# Nanobody design against snake C-type lectin domain family 2 member B-like

The nanobody covers a surface of the snake protein C-type lectin domain family 2 member B-like that includes a helix, the loop after it, and neighbouring strands and loops. The helix presents both aromatic and polar side chains, while the regions beside it mix aliphatic and acidic ones. Nothing here has been assayed, and all structures and effects on binding are computed predictions.

Target sequence, possibly a single domain: MLENRTKEEAALWQWKILTLTEIFRDLQIGKVLNCSICKIQWMQLSKKCYFFRNREMNWYSSQAFCQEENADLMVVTSKEEMQFLKFHASMQYYLDPKRYQYDKFWIGLAYDIVERRWLWIDGTAFKPSRYGALGDHGCAYVQNESLRSQPCGDVAKSICETTVQFGWSI

Starting nanobody: QVQLVESGGGLVQPGGSLRLSCAASGFTLSSYVVNWYRQVPGQGLEWVTSIDPAGITSYADSVKGRFTVSRDNPKSTVSLQMNSLKPEDTGVYYCMAMKIHNSRDQHWGQGTQVTVSS

The predicted pose of the binder on its target:
Amino acid sequence: MLENRTKEEAALWQWKILTLTEIFRDLQIGKVLNCSICKIQWMQLSKKCYFFRNREMNWYSSQAFCQEENADLMVVTSKEEMQFLKFHASMQYYLDPKRYQYDKFWIGLAYDIVERRWLWIDGTAFKPSRYGALGDHGCAYVQNESLRSQPCGDVAKSICETTVQFGWSI
Amino acid sequence: QVQLVESGGGLVQPGGSLRLSCAASGFTLSSYVVNWYRQVPGQGLEWVTSIDPAGITSYADSVKGRFTVSRDNPKSTVSLQMNSLKPEDTGVYYCMAMKIHNSRDQHWGQGTQVTVSS
Repeated sequence: MLENRTKEEAALWQWKILTLTEIFRDLQIGKVLNCSICKIQWMQLSKKCYFFRNREMNWYSSQAFCQEENADLMVVTSKEEMQFLKFHASMQYYLDPKRYQYDKFWIGLAYDIVERRWLWIDGTAFKPSRYGALGDHGCAYVQNESLRSQPCGDVAKSICETTVQFGWSI
Repeated sequence: QVQLVESGGGLVQPGGSLRLSCAASGFTLSSYVVNWYRQVPGQGLEWVTSIDPAGITSYADSVKGRFTVSRDNPKSTVSLQMNSLKPEDTGVYYCMAMKIHNSRDQHWGQGTQVTVSS
């Protein structure tokens, strides 16, 4: 009932603590702070902001939503991003009496029918040796700690990402 | 000079049919996913249907069995056949072309009004 809200609140608090720790570290060394403030409800990792959207939509609508927020569906480019993704996806456990499974979150990875391979939405190639994705059709999502695929018209929650666009000077 | 234009909207009685068209000019639709959305007054955009470059279709539950999307790649058009129209189908219909592997590569039309009323 409220369990998913409690997990979301805990993840948000942990994110706030990590952000404050980075700010205090920078202040201690006299660094000019580039305080990046993501929009409300967006989470920051390094120089990017991420939004875990709870509303379920198909992949196309999810990407269109992200772009209305000046963002895109998440493209995973680093081990740190993958760990961040897996951590927050696993916190989004769904306790419906009719089903007991983790939520699905669309990411910016789809099978390109013309190129006959998986491509990230920025055009770079997917590396299955790193992530273990399968199939020859559909769009990719994360569920718990696994990358999986399903038809792009099916529904899932989504993850938007954008680059932080500002800074502070002390 | 890249444009995506909807046409074929109008006034129709409940139970009637209408055929919308979405035509590209200045580019071709063959590598694009084409989506149809509708805007009902006082509500946000609602996804209606999609058709991918291979012709694979998907539909919102509210229109399954009544609407059929198709594409004509040589003509750079996508059509939406709407049958058994209901007053709830009233709204402005937008087509949107999305090229999946190039981030931000999408085009929106200006919309065409569909009114279902007696």

Numbering is sequential along each chain and follows no antibody scheme. At the start, binder residues Val33, Asn35, Ser50 and Met98 gather around target Tyr60 on the helix, and binder Arg104 forms a salt bridge with target Asp72. Each round mutates the parent sequence, meaning the best design so far.

## Around target Tyr60

Round 1 combines D52N in CDR2 with K99P in CDR3. Binder Asp52 only grazes target Tyr60, Ile113 and His137, and Lys99 has no consistent partner. The pair is predicted to be severely damaging, and no reliable complex emerges. Proline may distort CDR3, but the two effects cannot be separated.

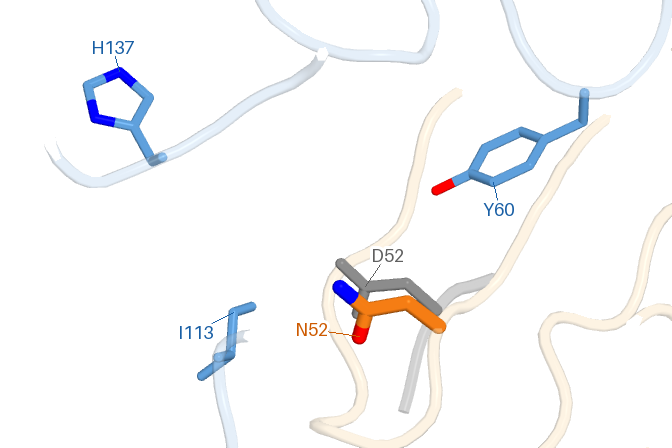
D52N near target Tyr60, Ile113 and His137, with the old side chain gray, the new one orange and target residues blue. Each close-up shows one of several predicted models, with close polar atoms joined by dashes; the text follows the consensus of the predictions, so the two can differ.

Round 2 makes S50G in CDR2, where the serine rests against target Tyr60. This is predicted to impair binding greatly. Glycine loses the contact, although binder His101 and Ser103 gain hydrogen bonds elsewhere. Removing the side chain probably leaves a gap beside the ring or loosens the backbone.

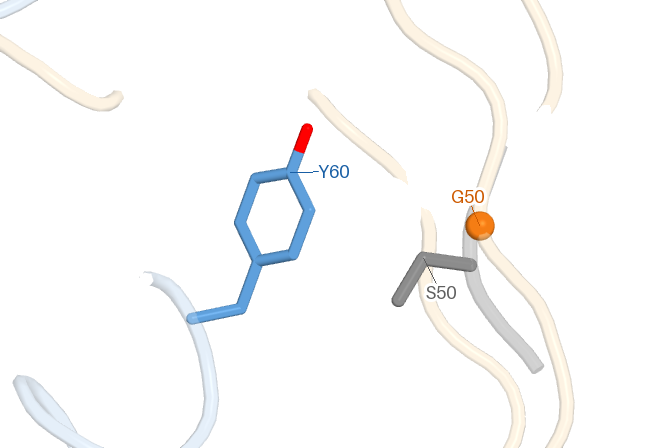
S50G beside target Tyr60.

## CDR3 along the helix and strands

Round 3 tests Q106S, replacing a glutamine that hydrogen-bonds to target Gln67. The mutation is predicted to be helpful and enters the parent sequence. Serine hardly reaches Gln67, but binder His101 gains hydrogen bonds to the backbone of target Ala110 and Leu119. The shorter side chain may let CDR3 settle against the strands.

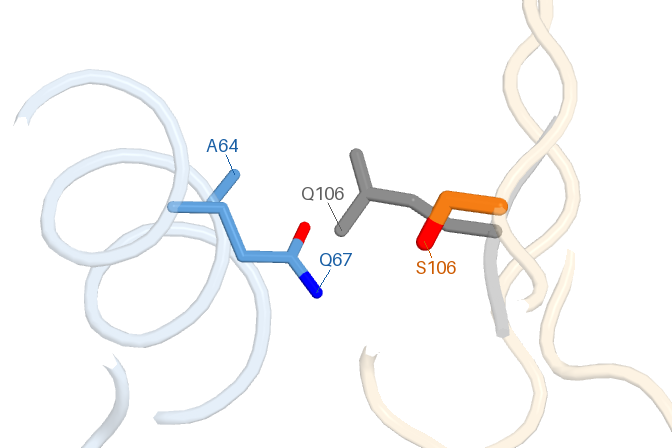
Q106S with target Ala64 and Gln67.

Round 4 introduces H101F. Besides making those backbone bonds, the histidine lies against target Ala110, Asp112 and Leu119 and hydrogen-bonds to Asp112. Binding is predicted to improve, and the mutation is kept. Phenylalanine gives up the hydrogen bonds, retains the packing and also reaches target Trp120. This largely hydrophobic patch seems to reward a fitted nonpolar ring more than polar bonding.

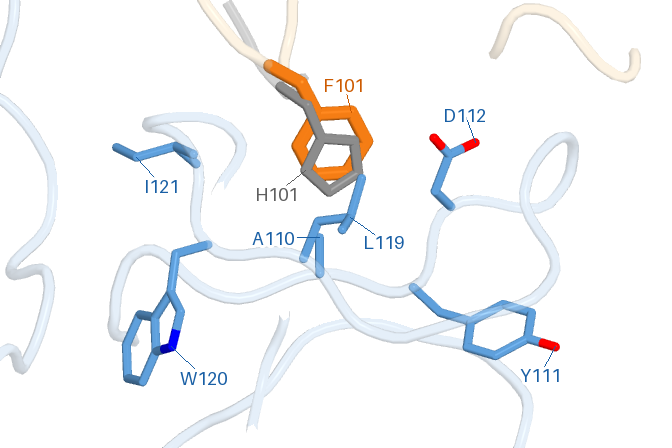
H101F among target Ala110, Asp112, Leu119 and Trp120.

## CDR1 and CDR2 near target Tyr60 and Ile113

Round 5 pairs V33L in CDR1 with D52S. Binder Val33 contacts target Tyr60, while Asp52 brushes Tyr60 and Ile113. Together they are predicted to be very harmful. Leu33 still meets Tyr60, but binder Met98 no longer does, and Ser52 has no lasting contact. The larger leucine may displace Met98, though losing the aspartate could matter as much.

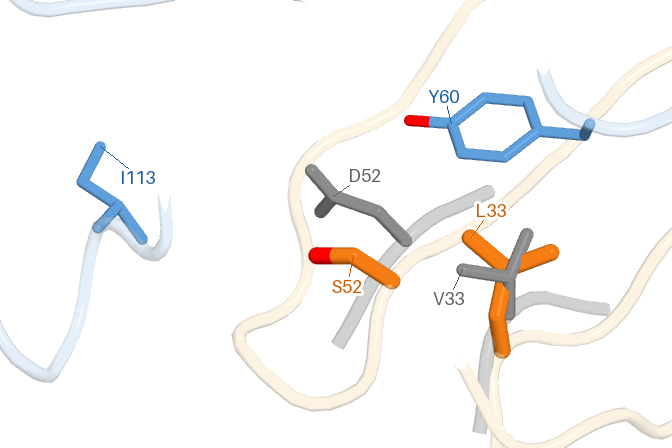
V33L and D52S near target Tyr60 and Ile113.

Round 6 makes P53E at a CDR2 proline with no stable target contact. The change is predicted to be harmless but no better, so the parent sequence stands. Glutamate finds no partner either, which probably explains the indifference, although neighbouring Ala54 picks up target Ile113.

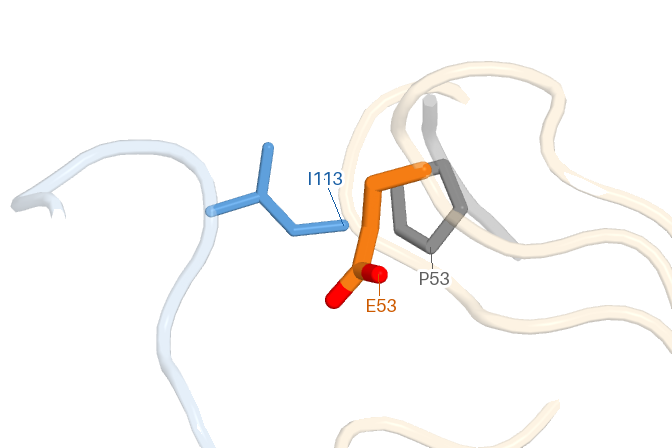
P53E near target Ile113.

Round 7 tries I56T, also in CDR2, where the isoleucine skims target Ile113. It is predicted to be tolerated, without gain, and is not kept. Threonine loses that glancing contact, suggesting that it contributes little.

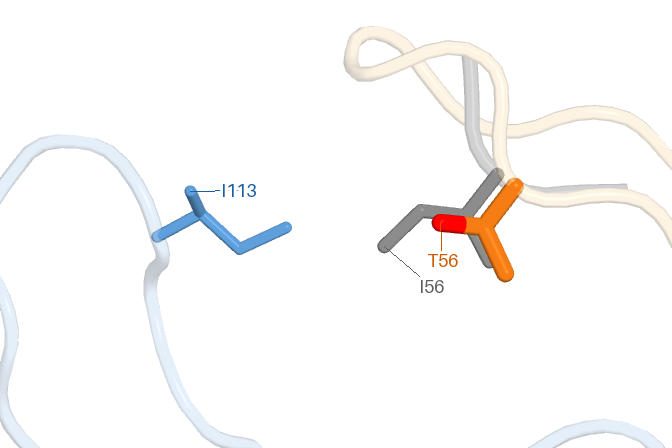
I56T near target Ile113.

## The strand patch and target Asp72

Round 8 combines D52N with the reversion F101H. Binder Asp52 lightly touches target Tyr60 and Ile113, and Phe101 covers Ala110, Asp112, Leu119 and Trp120. The combination is predicted to be highly damaging. Histidine contacts Leu119 and hydrogen-bonds to Asp112, Asn52 grazes Ile113, and binder Asn102 loses a backbone hydrogen bond with target Ile121. Undoing round 4 likely explains part of the drop, and D52N may add to it.

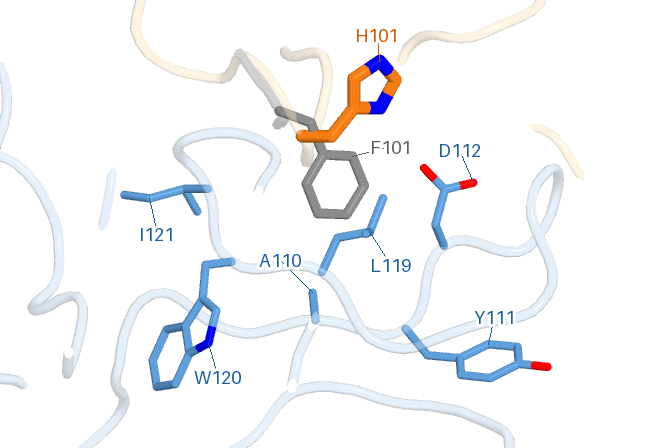
F101H among target Ala110, Asp112, Leu119 and Trp120.

Round 9 brings F101I and R104N. Binder Phe101 occupies the strand patch, while Arg104 bonds to the backbone of target Asn70, lies against Ala71 and pairs with Asp72. Binding is predicted to be sharply impaired. Isoleucine keeps only Leu119, and asparagine merely brushes target Gln67. Reduced packing and the lost salt bridge are both plausible causes, despite new contacts from binder Ile100 and Ser103.

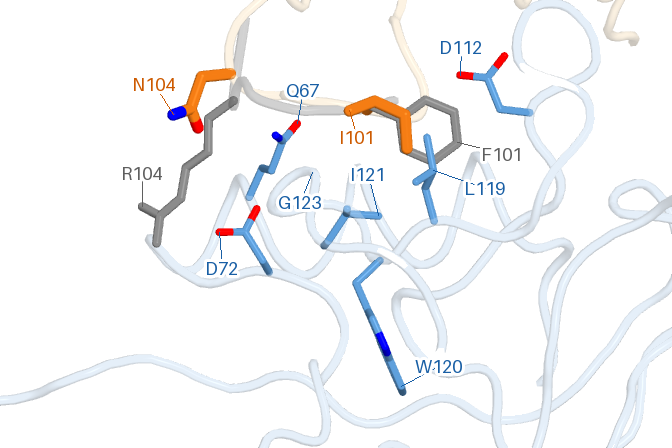
F101I and R104N with target Gln67, Asp72, Asp112 and Leu119.

## The helix face

Round 10 makes M98D in CDR3, where methionine lies across target Tyr60 and Gln63. This mutation alone is predicted to be very harmful, leaving no dependable binding geometry. A short, charged side chain probably cannot replace the flexible nonpolar one, and burying it would cost favorable interactions with water.

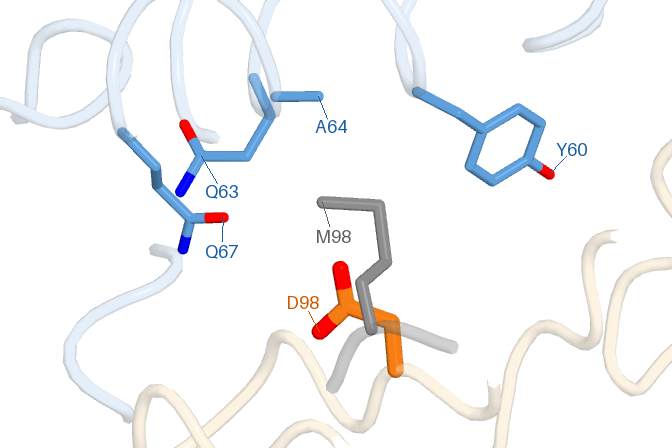
M98D facing target Tyr60, Gln63, Ala64 and Gln67.

Round 11 places S50Y at the binder serine that meets target Tyr60. The predicted effect is neutral, and serine stays. Tyrosine holds that contact, extends to target Cys152 and Gly153, and hydrogen-bonds to the Gly153 backbone. There appears to be room for bulk here, but the contacts do not explain why it brings no benefit.

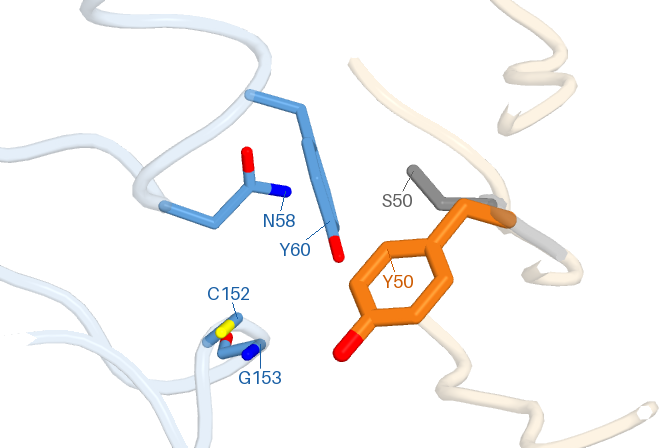
S50Y with target Asn58, Tyr60, Cys152 and Gly153.

## The middle of CDR3

Round 12 tests F101W, enlarging the ring that sits against target Ala110, Asp112, Leu119 and Trp120. It is predicted to impair binding. Tryptophan retains only Leu119, and binder Ile100 loses target Tyr60. The indole may be too large for the patch and shift the loop.

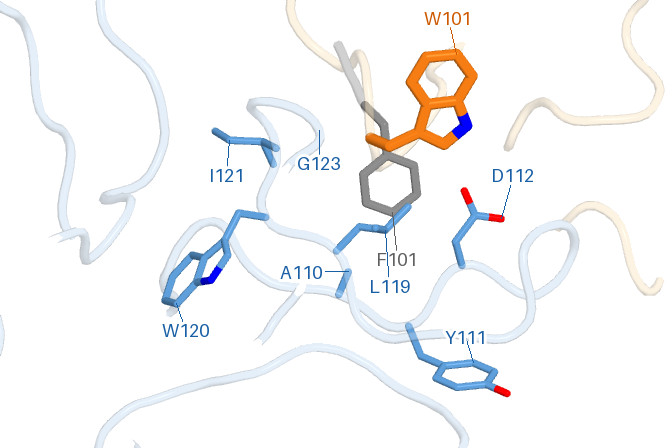
F101W among target Ala110, Asp112, Leu119 and Trp120.

Round 13 joins S50N with N102P. Binder Ser50 touches target Tyr60, and Asn102 shares a backbone hydrogen bond with target Ile121. The result is predicted to be harmful. Asn50 keeps its contact, but proline lacks an amide hydrogen and only grazes target Ile121 and Asp122. Binder Ser103 now bonds to the Ile121 backbone, suggesting a less favorable loop arrangement, though S50N may share the responsibility.

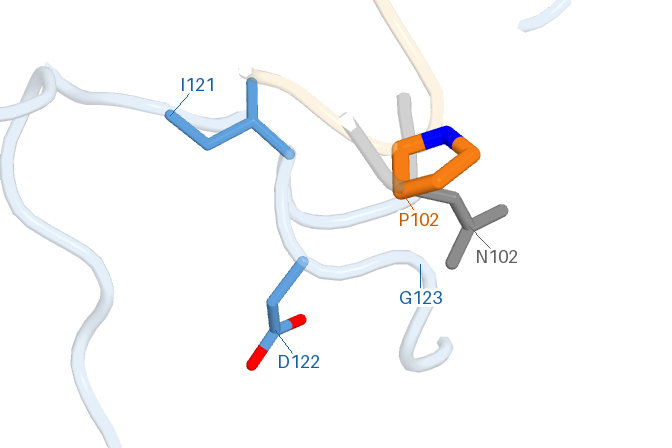
N102P beside target Ile121, Asp122 and Gly123.

Round 14 combines I100W and F101Y. Binder Ile100 leans on target Trp59 and Tyr60, next to Phe101 on the strand patch. These mutations are predicted to be severely damaging, and the nanobody cannot be placed with confidence. Enlarging adjacent residues may overcrowd the interface, but neither change is tested alone.

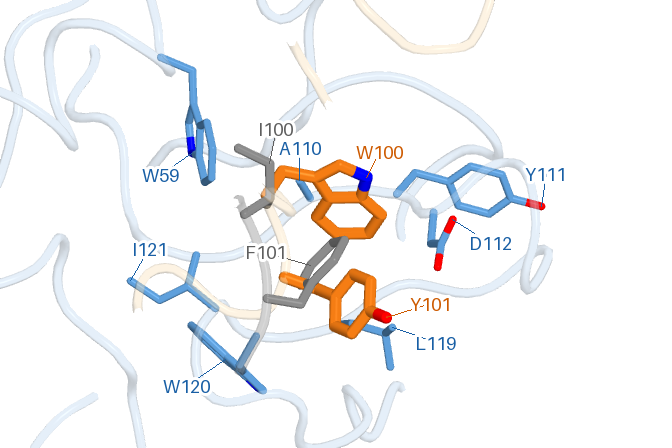
I100W and F101Y with target Trp59, Ala110, Leu119 and Trp120.

Round 15 makes I100L at the same isoleucine against target Trp59 and Tyr60. Predicted binding is essentially unchanged, and the parent sequence is retained. Leucine touches both rings, so an aliphatic side chain of this size seems sufficient with either branching pattern.

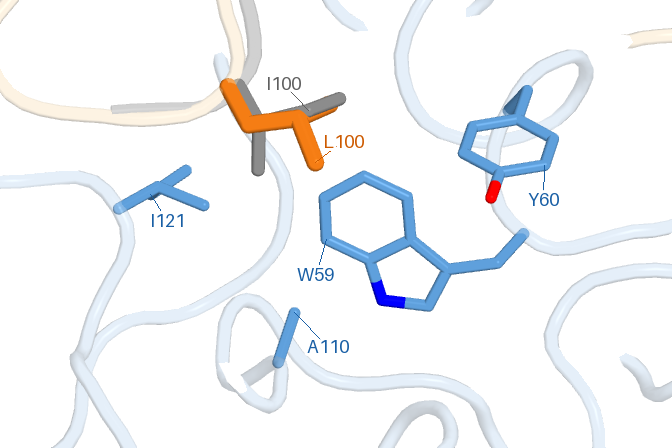
I100L with target Trp59, Tyr60, Ala110 and Ile121.

## The helix from target Tyr60 to Gln67

Round 16 introduces N35Y in CDR1, where the asparagine makes only faint contact with target Tyr60 in the parent sequence. The mutation is predicted to impair binding heavily. No trustworthy complex remains to explain this, though a tyrosine may simply not fit between the nanobody and the helix.

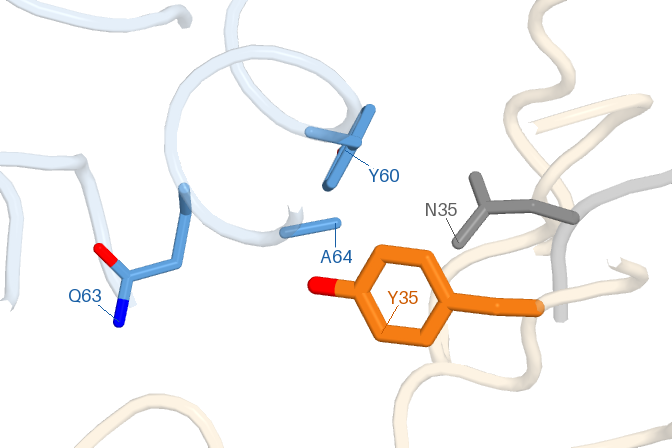
N35Y facing target Tyr60, Gln63 and Ala64.

Round 17 pairs S50A with S106L. Binder Ser50 rests on target Tyr60, and in the current parent sequence Ser106 hydrogen-bonds to target Gln67. The pair is predicted to be advantageous and is kept. Ala50 preserves the Tyr60 contact, while Leu106 trades the hydrogen bond for packing against target Ala64. Binder Asn35 also closes on Tyr60, and Ala54 meets target Ile113. Better nonpolar coverage of the helix is a likely reason, but neither mutation can be credited alone.

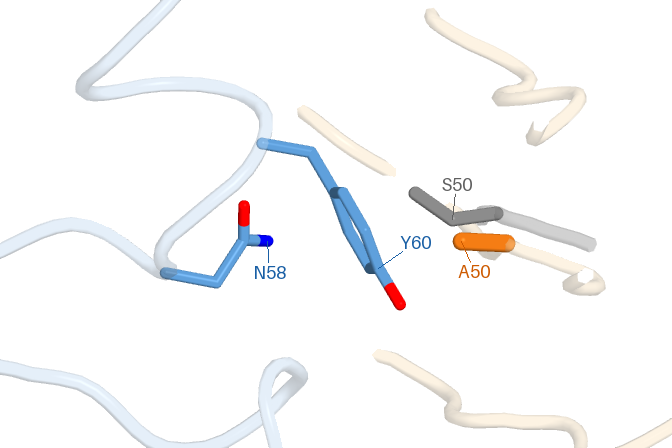
S50A beside target Asn58 and Tyr60.

## The whole interface

The best design comes from round 17 and carries S50A, H101F and Q106L, the last by way of serine. It is predicted to bind far better than the starting nanobody, with a confidently modelled interface.

Final nanobody: QVQLVESGGGLVQPGGSLRLSCAASGFTLSSYVVNWYRQVPGQGLEWVTAIDPAGITSYADSVKGRFTVSRDNPKSTVSLQMNSLKPEDTGVYYCMAMKIFNSRDLHWGQGTQVTVSS

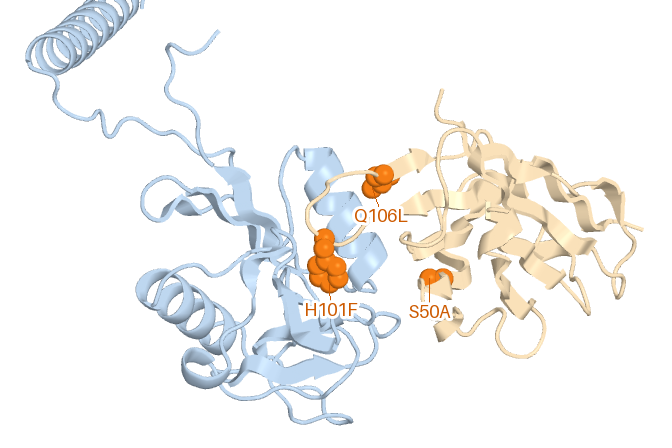
The final complex, with the target pale blue, the binder pale orange and side chains that differ from the start as orange spheres.

On the helix, the predictions favor a close, mostly nonpolar enclosure of target Tyr60 by binder Val33, Asn35, Ala50, Met98 and Ile100. Position 50 accepts small or large side chains, position 100 takes isoleucine or leucine, and leucine at 106 extends the cover to target Ala64. Framework Tyr37 and Trp47 contact target Ser61 and Asn58, respectively, but no alternatives are tested.

Beyond the helix, they favor phenylalanine at binder position 101, against target Ala110, Asp112, Leu119 and Trp120. The backbone bond from binder Asn102 to target Ile121 and the salt bridge from binder Arg104 to target Asp72 look worth preserving, although both positions change only alongside others.

The predictions argue against glycine at 50, aspartate at 98, tyrosine at 35, and histidine or tryptophan at 101. New prolines in CDR3 and replacements for Asp52 deserve caution, since they appear only in pairs predicted to be damaging. Binder positions 53 and 56 tolerate the polar residues tried but gain nothing from them.